Researcher: The target is the bacterial protein FagA: MSFEAHDPQALDHWYWLGTQIRCALDPDEPRLLDQYLGEARYLAGWEGVAAWPLFEKAYNLLLDTGRDPILPWHWRSLCLDYAYRPLCELQRLTTNGSQRRRLRQLSVRMARQDLAPSMSFDHPQQGNQDD

The starting binder is a nanobody: QVQLQESGGGLVQAGGSLRLSCAASRSTGILLSWNWYRQPPGMQRELVATILFLGVTAYADSVKGRFTISRDRARNTVYLQMNSLKPEDTGVYYCNAKYLYDDRPRPVHYWGQGTQVTVSS

Modelled complex:
């Protein structure tokens, strides 16, 4: 009950959903991803729960799952697609330059999974960029 | 459904420049990326340039330093500035937009009809 303050079962259930996703225990059930991210948003609204670490954890879990070559490809590709959702949540939370730099790093990590080795990243373009 | 309309293709001599545009209709989804693909004659379609919703850009090695992708949020339009064009840049260029919707598990891809770019030697 300590840092959750309201319902310790909610955080435990969220961790359990994370395990199901990370280990691909039910790889034909895409609703697990909606549940996982929905419960993250619910937890992020509680006093005493830091939203940034929660969404970064969700992002890392999805990306790590999508990068795990042992897991079924259809599950991996779905997790990679879903990683944009916590990334968008982190963008909404961004208020300073340090957070913008971290968000850019996370964005590049995800994009590297989709791009051919012959693609190279550049720095964000000034002026016409949509921030 | 998002509709994409490309323009700006044509015939140009080697060393020349072209600027492609792709205007998108409005959508309630979250735009994840704008992409330019090309299909050279007799070859498979290949990704040329991308700009992510956070503004990070990436380019194929064959065009890096010569091509620049940019966007105009107010006009919902993406551009590809192509400089120092070579005959091997000849092909059909396609605009692609990747959108995320709350009521769908996977992102949705939208494609334009393509615009021909021909670079003569």
């Amino acid at each position: 009950m300590s840092f959750e303050a309201h319902d310790p079962q909610a955080l435990d259930h969220w961790y359990w959903l994370g395990t199901q996703i990370r280990c691909a225990l039910d790889p034909d059930e895409p609703r697990l991803l909606d549940q996982y991210l929905g419960e993250a948003r619910y937890l992020a609204g509680w006093e005493g729960v830091a939203a940034w670490p929660l969404f970064e954890k969700a992002y890392n879990l999805l990306l790590d799952t999508g990068r795990d070559p042992i897991l079924p490809w259809h599950w991996r590709s779905l997790c990679l697609d879903y990683a944009y959702r916590p990334l968008c949540e982190l963008q909404r939370l961004t208020t300073n330059g340090s957070q913008r730099r971290r968000l850019r790093q996370l964005s590049v990590r995800m994009a590297r999974q989709d791009l051919a080795p012959s693609m190279s990243f550049d720095h964000p373009q000034q002026g016409n960029q949509d921030d | 459904q998002v509709q994409l309309q490309e323009s700006g293709g044509g015939l140009v001599q080697a060393g020349g420049s072209l600027r492609l545009s792709c205007a998108a209709s409005r959508s309630t989804g979250i735009l994840l990326s704008w992409n330019w693909y090309r299909q050279p004659p007799g070859m498979q379609r290949e990704l040329v340039a991308t700009i992510l919703f956070l503004g990070v850009t990436a380019y194929a090695d064959s065009v890096k330093g010569r091509f620049t992708i940019s966007r105009d949020r107010a006009r919902n339009t993406v551009y590809l500035q192509m400089n120092s064009l070579k005959p091997e840049d000849t092909g059909v260029y396609y605009c692609n937009a990747k959108y995320l919707y709350d009521d769908r598990p996977r992102p949705v891809h939208y494609w334009g009809q393509g615009t021909q770019v021909t670079v003569s030697s």

Where do they meet?

Modeller: The nanobody's CDR3 loop lies against a helical stretch of FagA around Asp81, Tyr84 and Arg85. CDR2 touches helical residues from FagA Leu87 to Val108 and pairs backbone to backbone with Ser120 and Asp122. Numbering runs sequentially along each chain, without an antibody scheme. All structures and binding changes here are computed, not measured.

Researcher: What do the replacements V56K and K98N do together?

Modeller: Val56 in CDR2 rests against FagA Val108 and Phe121, while Lys98 in CDR3 forms a salt bridge with FagA Asp114. The mutant ranks far lower than the start, which remains the baseline. It cannot be placed reliably on the target, so its contacts are unknown. Burying a charge or losing the bridge could be responsible.

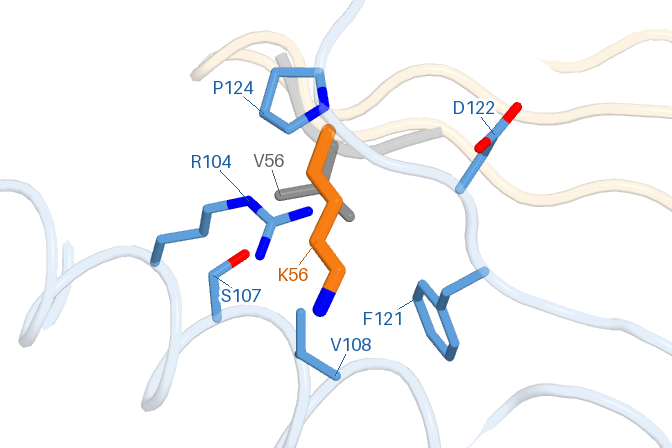
V56K laid onto the earlier pose near FagA Val108 and Phe121, with the old side chain gray, the new one orange and target residues blue. The close-ups each come from a single predicted structure, whose polar contacts are dashed; some don't hold up in repeat predictions, and the text doesn't count them.

Researcher: And A58W, where the CDR2 alanine touches FagA Phe121?

Modeller: It is predicted to diminish binding. The pose shifts, and the tryptophan meets FagA Leu115 instead, suggesting too little room for a large ring in the original arrangement.

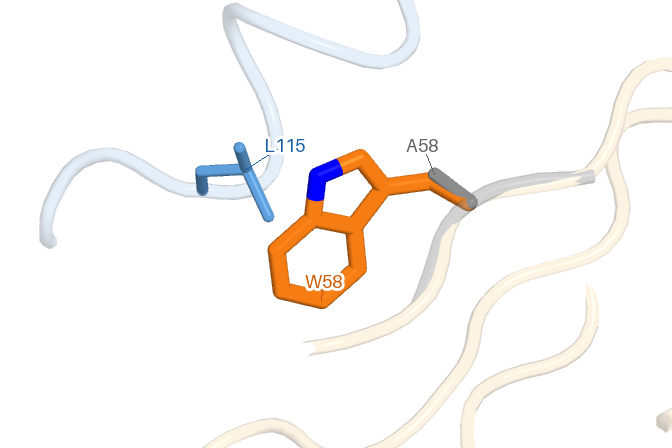
A58W beside FagA Leu115, with the old binder laid onto the new pose.

Researcher: The binder's Arg104, in CDR3, hydrogen-bonds through its backbone to FagA Arg85. What about R104D?

Modeller: That mutant ranks lower. The backbone bond survives, so the contacts do not explain the cost of reversing the charge.

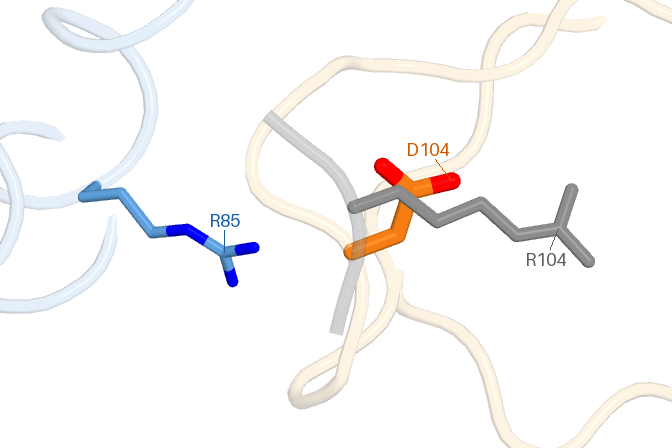
R104D beside FagA Arg85.

Researcher: How does L54Y fare in CDR2?

Modeller: Leu54 sits among FagA Leu87, Gln91, Leu103 and Ser107. Tyrosine there is predicted to diminish binding. It keeps only the Gln91 and Leu103 contacts, perhaps because its rigid ring is too bulky for this helical surface.

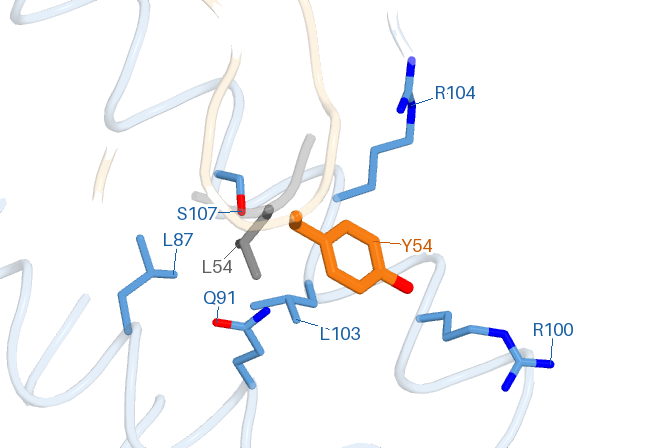
L54Y with FagA Leu87, Gln91, Leu103 and Ser107.

Researcher: What about H109D, at a CDR3 histidine with no lasting target contact?

Modeller: The ranking is essentially unchanged. Aspartate finds no steady partner either, which probably explains the indifference. The starting design is still the baseline.

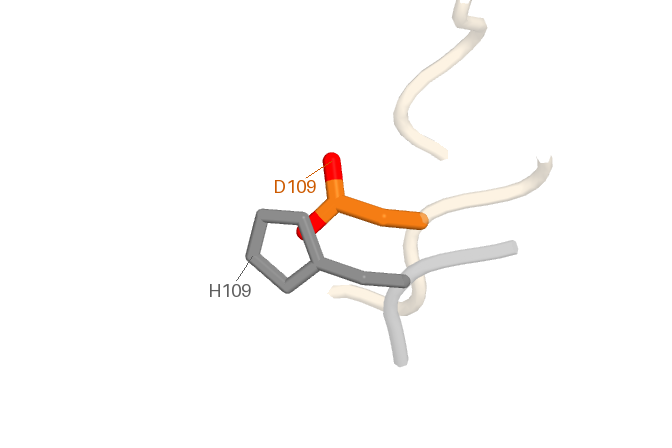
H109D, with no target residue close enough to draw.

Researcher: And Y59R in CDR2?

Modeller: Tyr59 shares a backbone hydrogen bond with FagA Ser120 and leans on Asp122. The replacement is predicted to boost binding and enters the baseline. Arginine keeps the backbone bond and adds a salt bridge to Asp122, likely suiting that acidic neighbour better than an uncharged ring.

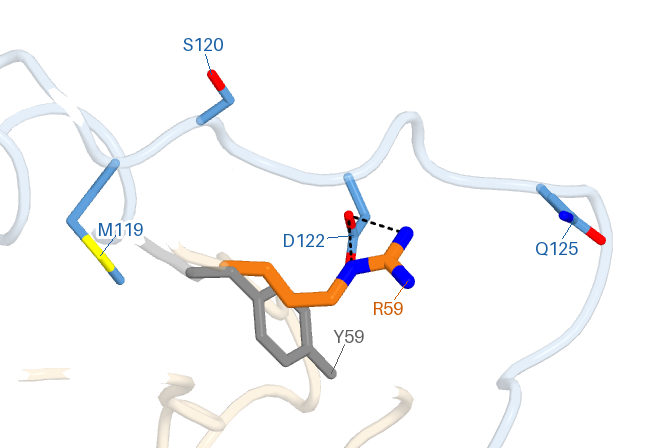
Y59R with FagA Ser120 and Asp122.

Researcher: What happens with T57R plus P107T?

Modeller: Thr57 in CDR2 hydrogen-bonds to FagA Asp122 through backbone and side chain, and Pro107 in CDR3 lies against FagA Asp81 and Tyr84. This mutant ranks higher, and both replacements carry forward. Arg57 retains the backbone pairing and forms a salt bridge with FagA Asp130. Thr107 preserves the packing while adding backbone and side-chain hydrogen bonds to Asp81, which proline cannot donate. Either replacement, or both, could supply the gain.

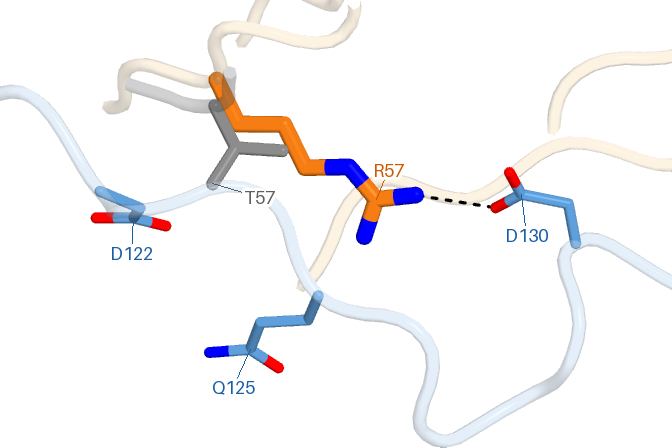
T57R with FagA Asp122 and Asp130.

Researcher: Then R104G with T107V?

Modeller: The binder's Arg104 has its backbone bond to FagA Arg85, and Thr107 engages FagA Asp81 and Tyr84. The pair is predicted to diminish binding sharply. Glycine keeps the Arg85 bond, but valine loses the Asp81 hydrogen bonds and the Tyr84 contact. The binder's Arg106 also loses bonds to FagA His74 and Ser77. Threonine's missing hydroxyl is a plausible cause, though glycine may loosen the loop too.

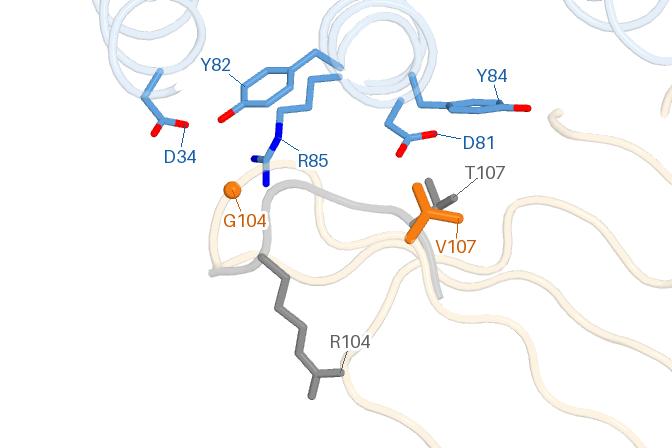
T107V and R104G with FagA Asp81, Tyr84 and Arg85.

Researcher: What about F53L with P105K?

Modeller: Phe53 in CDR2 covers FagA Leu87 and Cys88, while Pro105 in CDR3 touches FagA Tyr82. The mutant ranks lower. Leu53 keeps only Leu87, whereas Lys105 retains Tyr82, reaches FagA Pro30 and forms a salt bridge with Asp34. Lost aromatic packing may outweigh that bridge, but the effects are not separated.

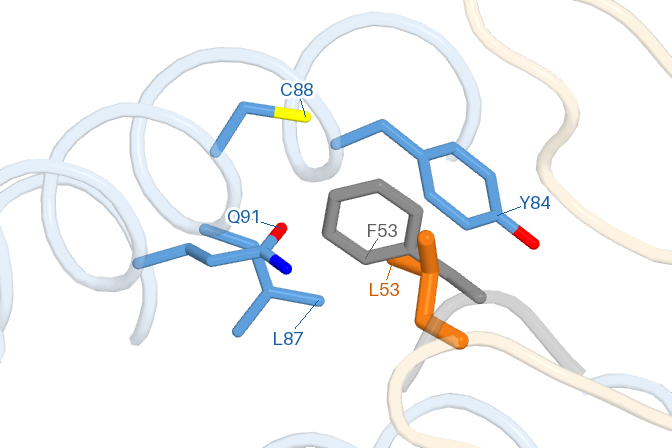
F53L with FagA Leu87 and Cys88.

Researcher: And R59M with P105R?

Modeller: Arg59 bonds to FagA Ser120 and Asp122, and Pro105 rests on FagA Tyr82. Predicted binding stays about level, so the baseline stands. Methionine keeps the backbone bond but gives up the Asp122 salt bridge. Arg105 gains one with FagA Asp34, plus a hydrogen bond to Tyr82. Loss and gain may cancel.

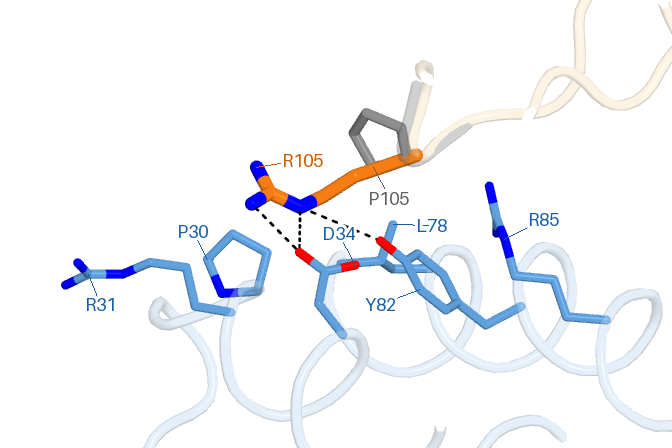
P105R with FagA Pro30, Asp34 and Tyr82.

Researcher: How do L52A and P105V do together?

Modeller: Leu52 in CDR2 only grazes FagA Ala111 and Phe121, and Pro105 has its contact with FagA Tyr82. The mutant ranks about even with the baseline and is not kept. Ala52 still brushes Ala111, and Val105 touches FagA Leu78 as well as Tyr82. With packing both gained and lost elsewhere, these look like minor trades.

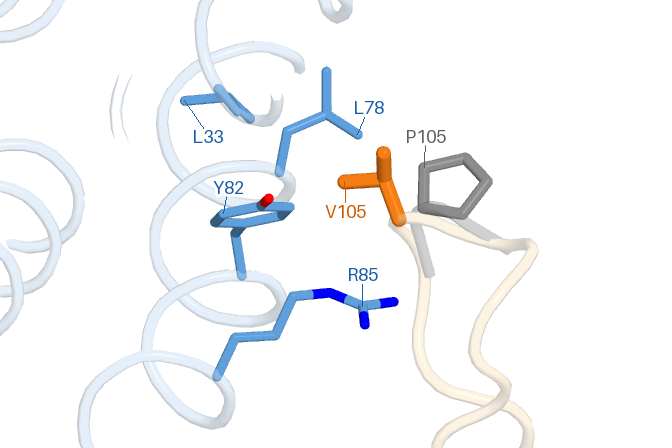
P105V with FagA Leu78 and Tyr82.

Researcher: What if L52G alone removes that side chain skimming FagA Ala111 and Phe121?

Modeller: The ranking hardly moves, and the baseline keeps its leucine. Glycine makes no steady target contact, suggesting that this side chain contributes little.

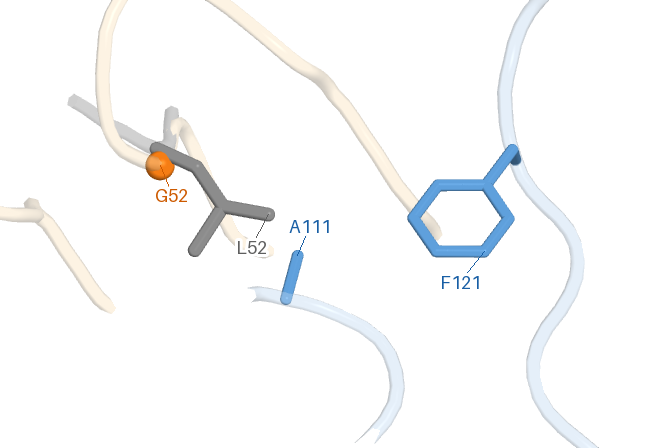
L52G near FagA Ala111 and Phe121.

Researcher: And T107Y, where the binder's threonine hydrogen-bonds to FagA Asp81 and touches Tyr84?

Modeller: It ranks far lower. Tyrosine merely rests against Asp81, and the binder's Arg106 loses its bond to the backbone of FagA His74. A hydroxyl at the tip of a long ring apparently cannot stand in for one near the backbone. Together with the valine mutant, this points to a small polar side chain here.

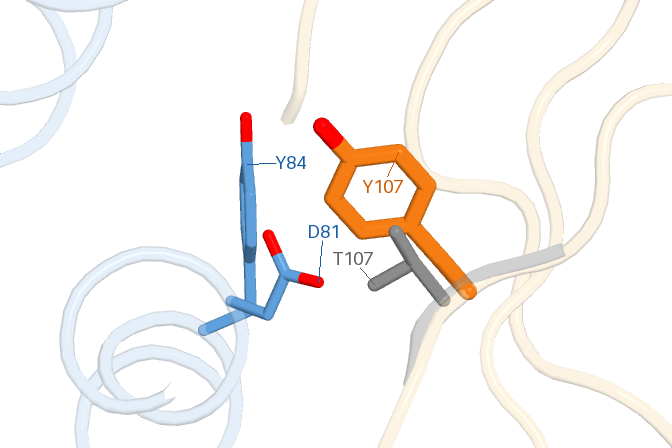
T107Y with FagA Asp81 and Tyr84.

Researcher: What do A58M and R59N do?

Modeller: Ala58 touches FagA Phe121, and Arg59 bonds to FagA Ser120 and Asp122. These replacements are predicted to diminish binding greatly. Met58 spreads across FagA Ala111, Leu115, Ser120 and Phe121, while Asn59 keeps the backbone bond without the salt bridge. More contact need not mean a better fit: crowding at 58, the lost charge or both may be to blame.

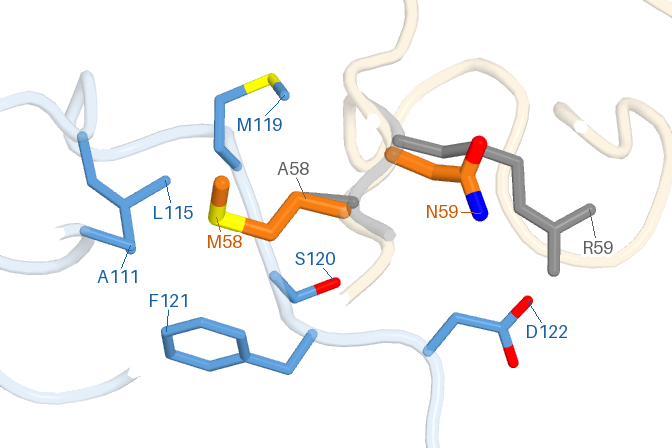
A58M and R59N with FagA Leu115, Ser120, Phe121 and Asp122.

Researcher: How about F53Y with R59L?

Modeller: Phe53 lies on FagA Leu87 and Cys88, and Arg59 pairs its charge with FagA Asp122. The combination ranks lower. Tyr53 keeps its packing and adds a hydrogen bond to FagA Gln91. Leu59 holds the backbone bond to FagA Ser120 but only touches Asp122. The missing salt bridge is the likelier cause, although tyrosine is not assessed alone.

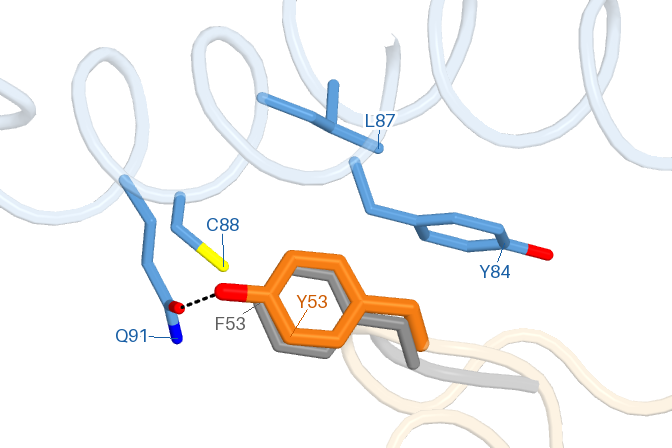
F53Y with FagA Leu87, Cys88 and Gln91.

Researcher: And L54A?

Modeller: In the current baseline, Leu54 contacts FagA Gln91 and Leu103. Alanine is predicted to boost binding and is kept. It nestles against FagA Leu103 and Arg104, and the binder's Phe53 now reaches Leu103 too. A smaller side chain may let CDR2 settle more snugly, consistent with tyrosine ranking lower here.

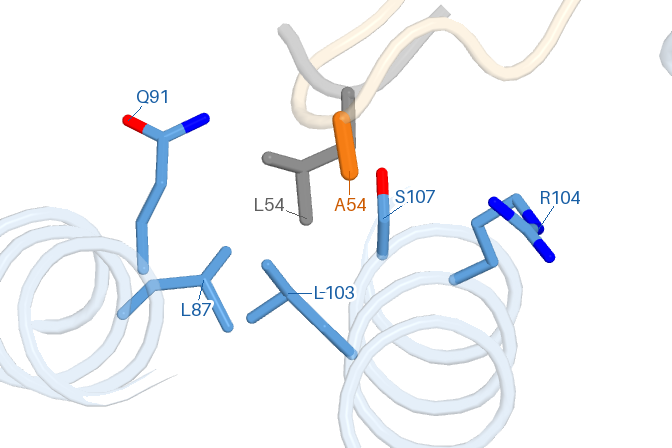
L54A with FagA Gln91, Leu103 and Arg104.

Researcher: Which design ranks highest overall?

Modeller: The one carrying L54A, T57R, Y59R and P107T. It ranks far higher than the start, and its interface is predicted with confidence. Its sequence is: QVQLQESGGGLVQAGGSLRLSCAASRSTGILLSWNWYRQPPGMQRELVATILFAGVRARADSVKGRFTISRDRARNTVYLQMNSLKPEDTGVYYCNAKYLYDDRPRTVHYWGQGTQVTVSS

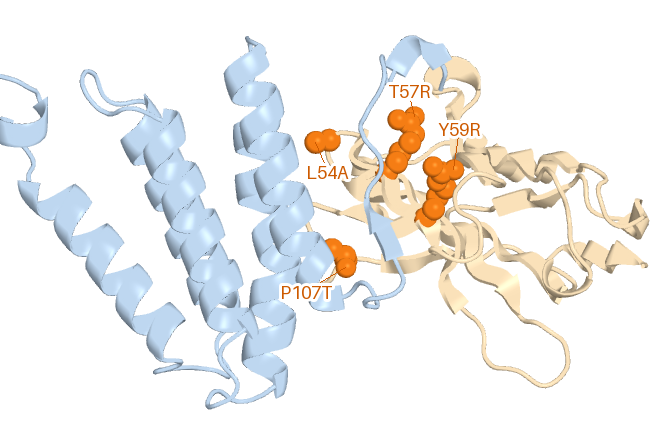
The final complex, with FagA pale blue, the binder pale orange and side chains that differ from the start as orange spheres.

Researcher: So what does FagA want from a binder?

Modeller: In CDR2, the predictions favor backbone pairing with FagA Ser120 and Asp122, reinforced by positive charge. Arg59 meets Asp122, and Arg57 reaches FagA Asp130 and Asp131 in the final model, though only Arg59's benefit is isolated. They also favor small side chains at binder positions 54 and 58, and probably an aromatic ring at 53 and a hydrophobic residue at 56.

In CDR3, they favor a small hydrogen-bond donor such as threonine at 107, facing FagA Asp81, alongside the binder's Arg106, which bonds to FagA His74, Ser77 and Asp81. Binder positions 52 and 109, and perhaps 105, appear tolerant.

The changes to avoid in the binder, by these predictions, are bulk at 54, 58 or 107, aspartate at 104, the pairing of Lys56 with Asn98, losing the hydrogen bonds at 107, and giving up the charge at 59 without compensation.